The surface covered by this nanobody was a mostly helical patch on an ANTAR domain-containing protein from Caballeronia. It offered nonpolar side chains, including leucine, alanine, isoleucine and phenylalanine, alongside charged glutamates, lysines and an arginine.

Target sequence: MTTNEHELLQGSSTDHRIADCHRMIEAQSERLAKAIFSGADPTQARVVLYCLKGSLSALEASKAAIALDVRASIHQSLFGTPNKSKTK

Starting nanobody: QVQLQESGGGLVQAGGSLRLSCAASGRVSSDIDMAWFRQTPGKEREFVAAILERENLILYADSVKGRLTISRGNAKNTVSLQMNVLKPDDTAVYYCAAHQTLGGRASTYWGQGTQVTVSS

A model of the two together, with the target as the first chain:
């Protein structure tokens, strides 16, 4: 597997994790709302929601870092190999 | 100590729109959480949408995303539910709910409900 293919595969895996995290945040937000309006103690539900939002932030940062690495790899390929295409 | 008054329900054809409103009165905190639930006969009350003030969070049930919008009115003790592209499955009694903590005491309040009927 080439470096570009590995980076693209990591990007796809990160996108799947981001989507999963969004689904978990939505489910947890509904649990929190149900706890609040049923009169249950919402403390654990709030903590879990906070942790999920932190995980999403970390995944978004990882996605941004992967995108920068892919851009750098594309730039290196253009310099290292003759290319008749214009860069834009 | 808090009273909730819903309004805006009624009969509408499928694909139509309605706007529900709920006003909280009495001893109301600026941090009051407000929500909409709905219930059909023979089923348990179902969550629809909420504004959670402490979490600064607006959330929706999956079944209503993209069609229903919850918002605060000009006064923070008022909430609205804009209901678009209504389906017969949206037929229910819609209840306004509120939750607040005042003086260390948490309380939940419910309105009497407003009927929404969506015909084919």
């Amino acid at each position: 597997m080439t470096t570009n293919e590995h980076e693209l595969l990591q990007g796809s895996s990160t996108d799947h994790r981001i989507a999963d995290c969004h689904r978990m945040i939505e489910a947890q937000s509904e649990r929190l709302a149900k706890a609040i309006f049923s009169g249950a103690d919402p403390t654990q539900a709030r903590v879990v929601l906070y942790c999920l939002k932190g995980s999403l932030s970390a995944l978004e940062a990882s996605k941004a870092a992967i995108a920068l690495d892919v851009r750098a790899s594309i730039h290196q390929s253009l310099f290292g190999t003759p290319n008749k295409s214009k860069t834009k | 100590q808090v009273q909730l008054q819903e309004s805006g329900g009624g009969l509408v054809q499928a694909g139509g729109s309605l706007r529900l409103s709920c006003a909280a009165s009495g001893r109301v905190s600026s941090d009051i959480d407000m929500a909409w639930f709905r219930q059909t006969p023979g089923k348990e009350r179902e969550f629809v949408a909420a504004i959670l003030e402490r979490e600064n969070l607006i959330l929706y049930a999956d079944s209503v995303k993209g069609r229903l919008t919850i918002s605060r009115g000009n006064a923070k003790n008022t909430v609205s539910l804009q209901m678009n592209v209504l389906k017969p499955d949206d037929t229910a009694v819609y209840y306004c709910a509120a939750h607040q903590t005042l003086g260390g005491r948490a309380s939940t309040y419910w309105g009497q409900g407003t009927q929404v009927t969506v015909s084919s």

All structures and binding outcomes described here were computed, and none was measured. Residues are numbered sequentially along each chain, not by an antibody scheme. Each trial made substitutions in the parent sequence, the best binder design up to that point, and was compared with it.

## Trial 1: L52A and T108I

The substitutions L52A in CDR2 and T108I in CDR3 together gave a predicted loss. In the parent sequence, Leu52 had rested against target Leu32 and Ile36, and Thr108 against target Phe37. The variant could not be placed reliably on the target. Shortening the leucine may have removed useful nonpolar contact, but neither substitution was tested alone, and both were dropped.

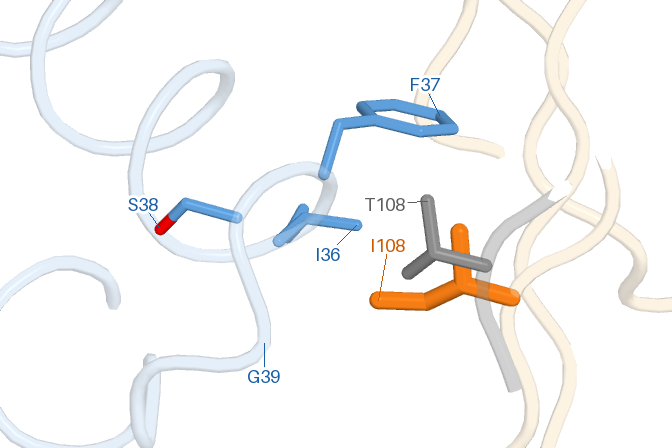
T108I is shown near target Ile36 and Phe37, with the old side chain in gray, the new one in orange and target residues in blue. In every panel, a dashed line is a polar contact in that particular model; the text goes by what most predictions agree on, which may be fewer bonds.

## Trial 2: T101V and T108V

With T101V and T108V, both in CDR3, the design came out ahead in the prediction. Binder position 101 had no consistent contact with the target before or after, while Val108 lay against target Phe37 as the threonine had. Valine has nearly the shape of threonine, with a methyl in place of the hydroxyl, so it plausibly suited the aromatic ring better, although an indirect effect of Val101 could not be excluded. Both substitutions entered the parent sequence.

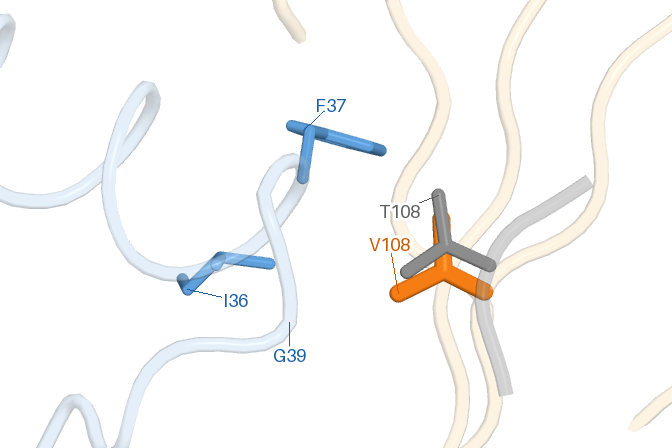
T108V is shown with target Ile36, Phe37 and Gly39.

## Trial 3: L59V

The single CDR2 substitution L59V produced a predicted gain and was kept. Binder Leu59 had touched target Ser29 and Glu30, and valine held those contacts while adding target Ala33. The shorter, branched side chain probably fitted more snugly against the helix. The gain came even though binder Asp62 now lay near the similarly charged target Glu30.

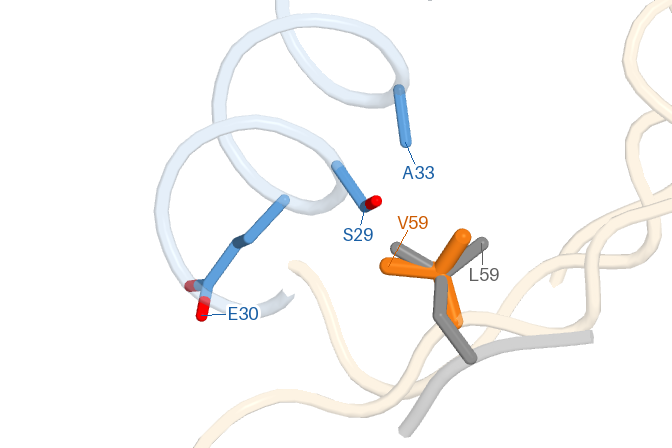
L59V is shown with target Ser29, Glu30 and Ala33.

## Trial 4: A35G, E55D and H99A

Combining A35G, E55D and H99A, one in each CDR, gave a design expected to be a stronger binder, and it became the parent sequence. Binder Asp55 kept the salt bridge to target Arg46 and now also lay against that side chain, while giving up target Leu32 and gaining a hydrogen bond to target Tyr50. Gly35 only grazed target Phe37, which Ala35 had contacted, and Ala99 retained that ring but lost the histidine's contact with target Ile36.

Meanwhile, binder Ala50 and Leu52 came into contact with target Phe37. All three substitutions shortened a side chain, which may have let the surfaces settle together, but the credit could not be divided among them.

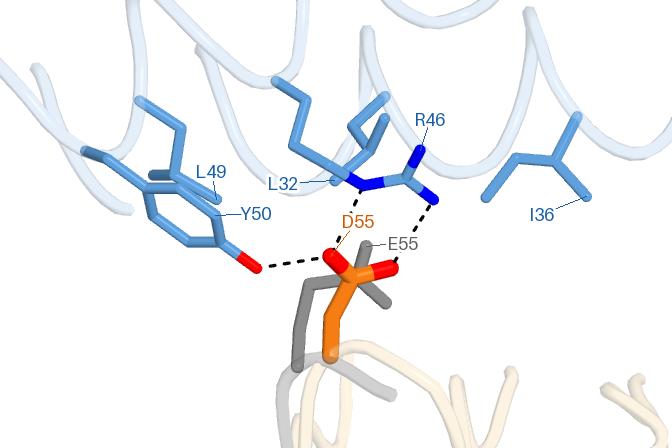
E55D is shown with target Leu32, Arg46 and Tyr50 among its neighbours.

## Trial 5: A99W

A99W in CDR3 came out behind in the prediction and was discarded. The tryptophan touched target Ile36 as well as Phe37, whereas alanine had touched only the latter, but binder Asp33 lost its own contact with target Phe37. The bulky indole may have disturbed the fit around that ring, reaching more of the target at a neighbour's expense.

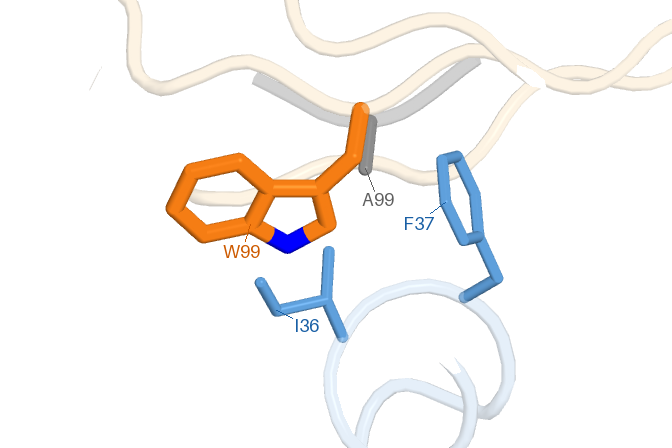
A99W is shown with target Ile36 and Phe37.

## Trial 6: D55E and V59L

Restoring two starting CDR2 residues through D55E and V59L caused a large predicted loss. Binder Glu55 kept the salt bridge to target Arg46 and regained target Leu32, but the hydrogen bond to target Tyr50 disappeared. Leu59 held target Ser29 and lost Glu30. Elsewhere, binder Phe47 parted from target Lys34 and Leu52 from target Phe37, while Arg54 met target Arg46 and Ala99 met target Ile36.

These scattered changes suggested that the longer side chains shifted how the binder sat. Trial 3 had already favored valine at 59, but the share due to position 55 remained unresolved. The parent sequence kept Asp55 and Val59.

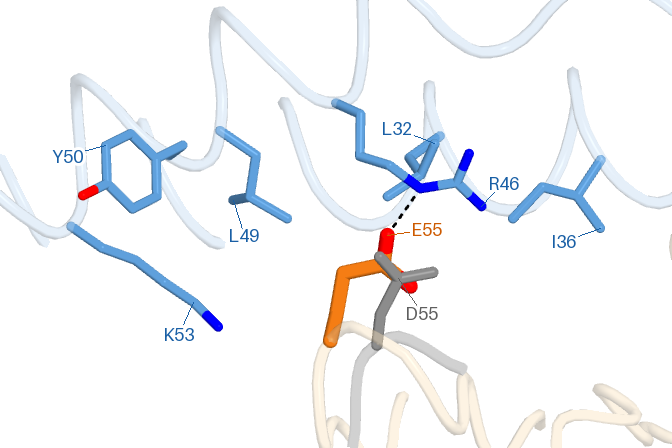
D55E is shown with target residues including Leu32, Arg46 and Tyr50.

## Trial 7: D33S, L52Y and A97E

A variant carrying D33S, L52Y and A97E was expected to be a much weaker binder and was rejected. Binder Asp33 in CDR1 and Ala97 in CDR3 had both bordered target Phe37, while Leu52 had spanned target Leu32, Ala33, Ile36 and Phe37. No dependable arrangement of the new complex emerged. Burying a glutamate beside a nonpolar ring or fitting tyrosine into the leucine's space could each have been costly.

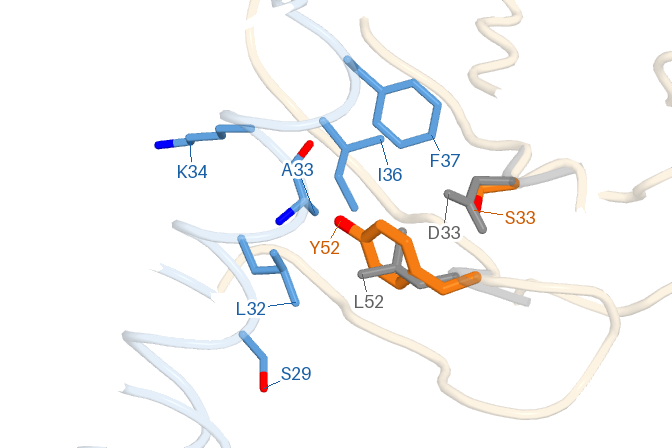
L52Y and D33S are shown near target Leu32, Ala33, Ile36 and Phe37, with the variant laid onto the parent's pose.

## Trial 8: D33M, G35N and D55T

D33M and G35N in CDR1, together with D55T, fell far behind in the prediction and were not kept. Binder Asp33 and, more faintly, Gly35 had contacted target Phe37, and Asp55 had linked target Arg46 and Tyr50. The variant's position on the target was uncertain. Neutral threonine could not have preserved the salt bridge, and the larger CDR1 residues might have crowded the ring.

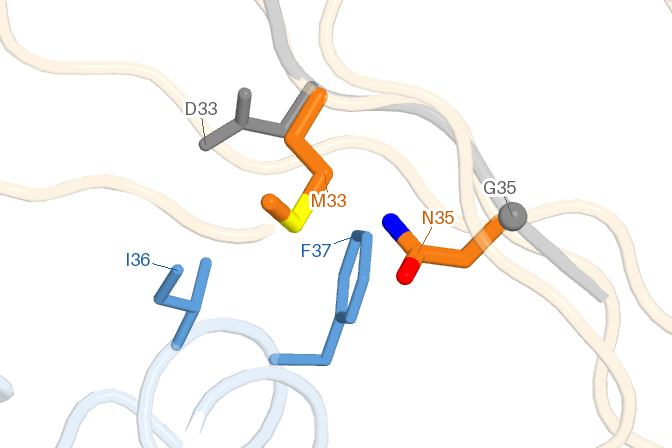
D33M and G35N are superimposed on the parent's pose beside target Ile36 and Phe37.

## Trial 9: R54Q

R54Q in CDR2 left predicted binding essentially unchanged. Binder Arg54 had sat close to target Arg46, bringing positive charges together, whereas the neutral glutamine only brushed it. Removing such a pairing can help, but here the repulsion was apparently mild, perhaps because the flexible side chains could avoid each other. The parent sequence retained arginine.

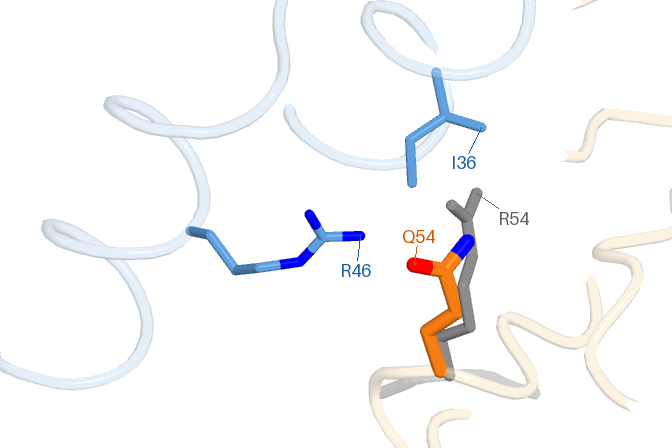
R54Q is shown with target Ile36 and Arg46.

## Trial 10: R54K

With R54K, the design came out about level in the prediction, and the parent sequence again stood. Lysine kept the positive charge but, unlike the arginine near target Arg46, had no persistent partner on the target. Taken with the glutamine result, this suggested that the side chain at binder position 54 contributed little.

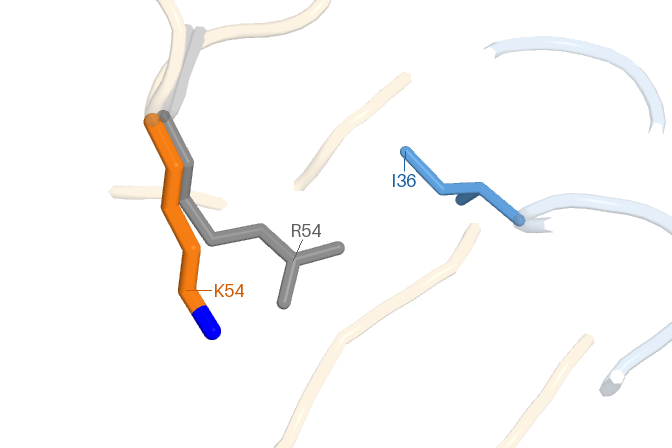
R54K is shown with target Ile36.

## Trial 11: D33T, D55N and A99L

The substitutions D33T, D55N and A99L brought a large predicted loss and were dropped. Binder Asp33 and Ala99 had flanked target Phe37, and Asp55 had engaged target Arg46 and Tyr50. The modelled complex was too uncertain to supply new contacts. Asparagine resembles aspartate in size but lacks the charge for a salt bridge, and leucine added bulk beside the ring. Either could have mattered, as could the threonine.

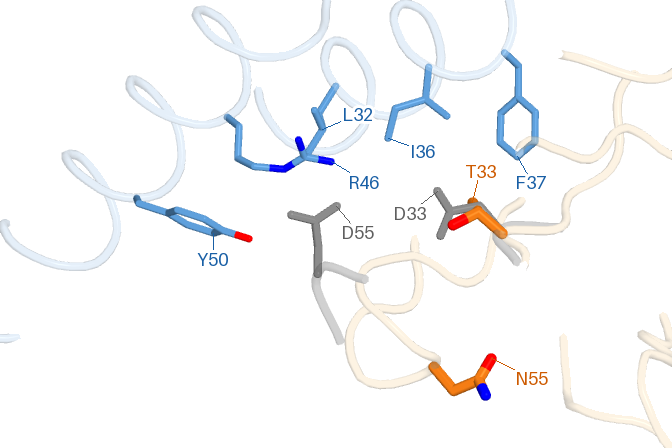
D55N and D33T are overlaid on the parent's pose near target Phe37, Arg46 and Tyr50.

## Trial 12: D33T, A97W and A98V

Together, D33T, A97W and A98V were expected to make a far weaker binder, so none was carried forward. Target Phe37 had been in contact with binder Asp33 and Ala97, and marginally with Ala98. The variant found no convincing placement. Tryptophan at 97 may have occupied space that the target's ring needed, though this trial did not isolate it.

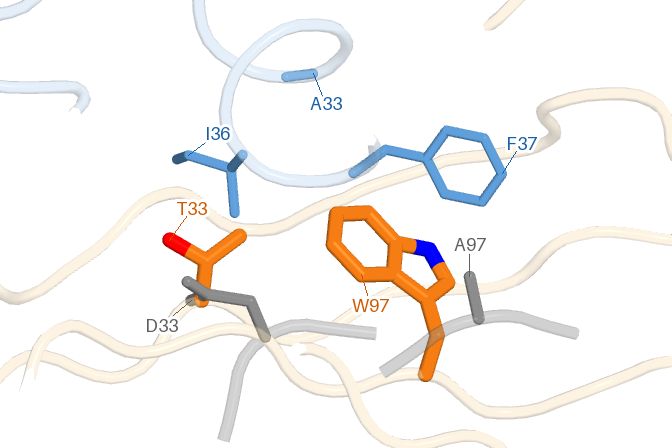
A97W and D33T are shown with target Ala33, Ile36 and Phe37.

## Trial 13: L52Y and R54P

Pairing L52Y with R54P in CDR2 put the design far behind in the prediction, and the parent sequence was retained. Binder Leu52 had covered the nonpolar patch around target Ile36, and Arg54 had lain near target Arg46, but the variant had no trustworthy bound structure. Tyrosine might have been too large, and proline, which restricts the backbone, might have reshaped the loop.

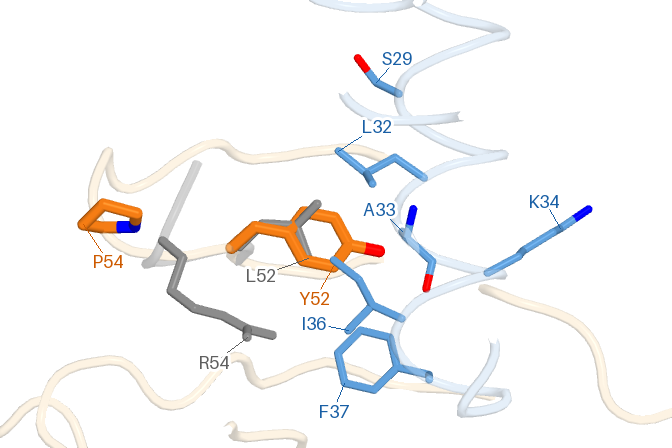
L52Y and R54P are laid onto the parent's pose near target Leu32, Ala33, Ile36 and Phe37.

## Trial 14: A50Y and L52R

A50Y with L52R led to a large predicted loss, and both were discarded. Binder Ala50 and Leu52 had shared target Phe37, with the leucine extending to target Leu32, Ala33 and Ile36. How the variant would sit remained unclear. A large ring and a positive charge introduced together probably suited this nonpolar stretch poorly.

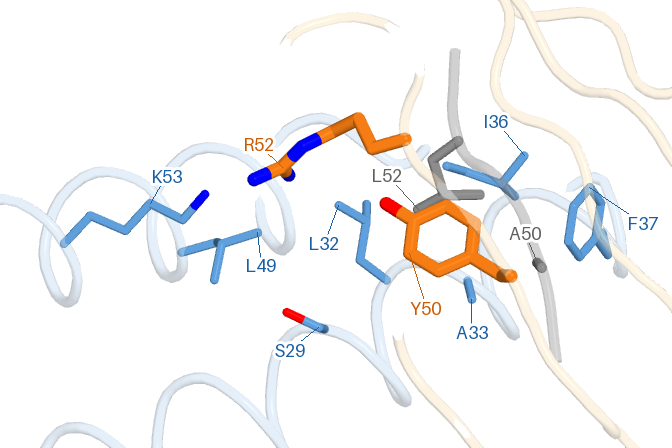
L52R and A50Y are shown with target residues including Leu32, Ala33, Ile36 and Phe37.

## Trial 15: D33W

D33W alone was expected to yield a weaker binder and was not adopted. The tryptophan kept the aspartate's contact with target Phe37 and added Ile36, and binder Leu57 reached target Leu49. However, binder Asp55 no longer nestled against target Arg46, and Arg54 was no longer near that residue. Extra bulk in CDR1 may have displaced CDR2 enough to outweigh the added nonpolar contact.

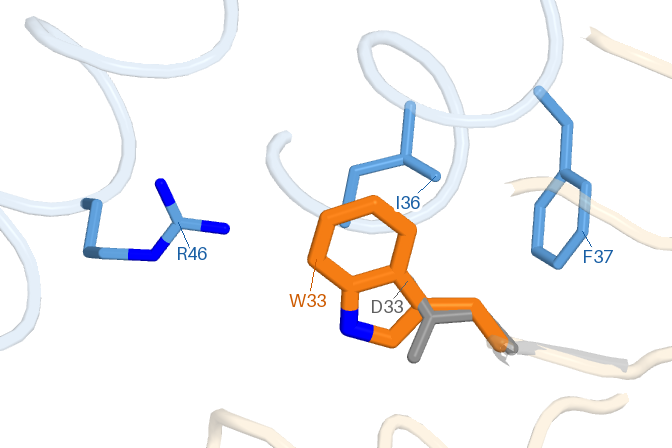
D33W is shown with target Ile36, Phe37 and Arg46.

## Trial 16: L52Y

On its own, L52Y produced a large predicted loss and was rejected. Binder Leu52 had fitted against target Leu32, Ala33, Ile36 and Phe37, whereas the tyrosine variant could not be positioned with confidence. Its rigid ring and polar hydroxyl probably did not fit the site. This substitution could have sufficed for the losses in trials 7 and 13, although that did not show its companions there to be harmless.

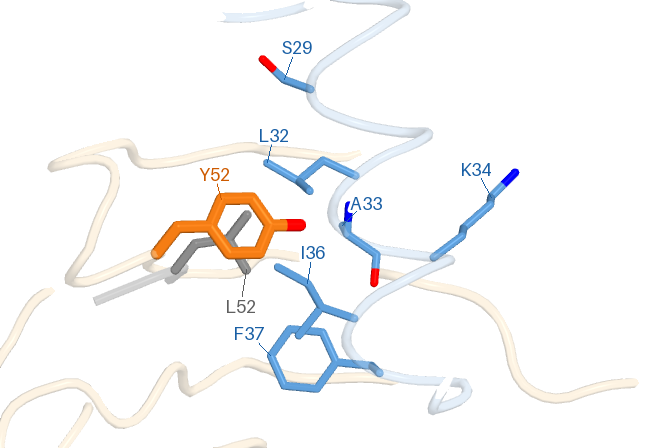
L52Y is superimposed on the parent's pose beside target Leu32, Ala33, Ile36 and Phe37.

## What the predictions favored

The best design overall came from trial 4. It carried A35G, E55D, L59V, H99A, T101V and T108V, had a confidently modelled interface, and was expected to be a much stronger binder than the starting nanobody.

Final sequence: QVQLQESGGGLVQAGGSLRLSCAASGRVSSDIDMGWFRQTPGKEREFVAAILERDNLIVYADSVKGRLTISRGNAKNTVSLQMNVLKPDDTAVYYCAAAQVLGGRASVYWGQGTQVTVSS

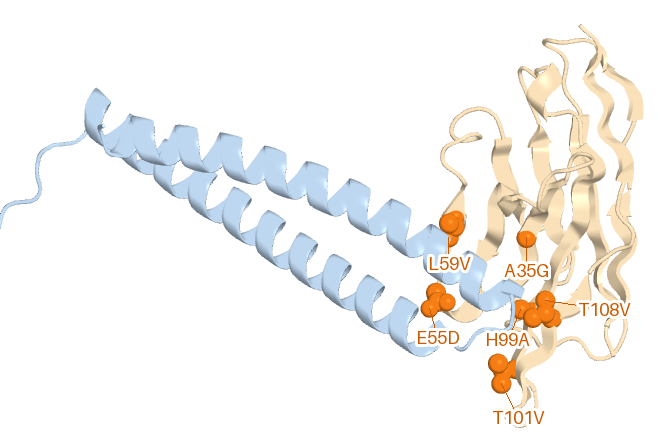
The whole final complex is shown with the target in pale blue, the binder in pale orange and side chains that differ from the start as orange spheres.

The predictions favored a binder that surrounded target Phe37 while leaving it room. Binder Asp33, Ala50, Leu52, Ala97, Ala99 and Val108 lined that site, together with the binder's own framework Phe37. Leucine was the preferred residue at 52, where it covered the nonpolar face of the helix, and every variant that replaced it fell behind. Further along the helix, compact Val59 was favored over leucine. The framework also placed Phe47 against target Glu30, Ala33 and Lys34, and Lys65 in a salt bridge with target Glu26, though neither was varied.

At the polar edge, the favored design used a short, negatively charged Asp55 to engage both target Arg46 and Tyr50, although that position was only ever changed alongside others. Binder position 54 accepted arginine, glutamine or lysine about equally. The predictions argued directly against tyrosine at 52 and tryptophan at 33 or 99. Less directly, they argued against bulk at 35, 50 or 97, charge at 52 or 97, and removal of the charge at 55.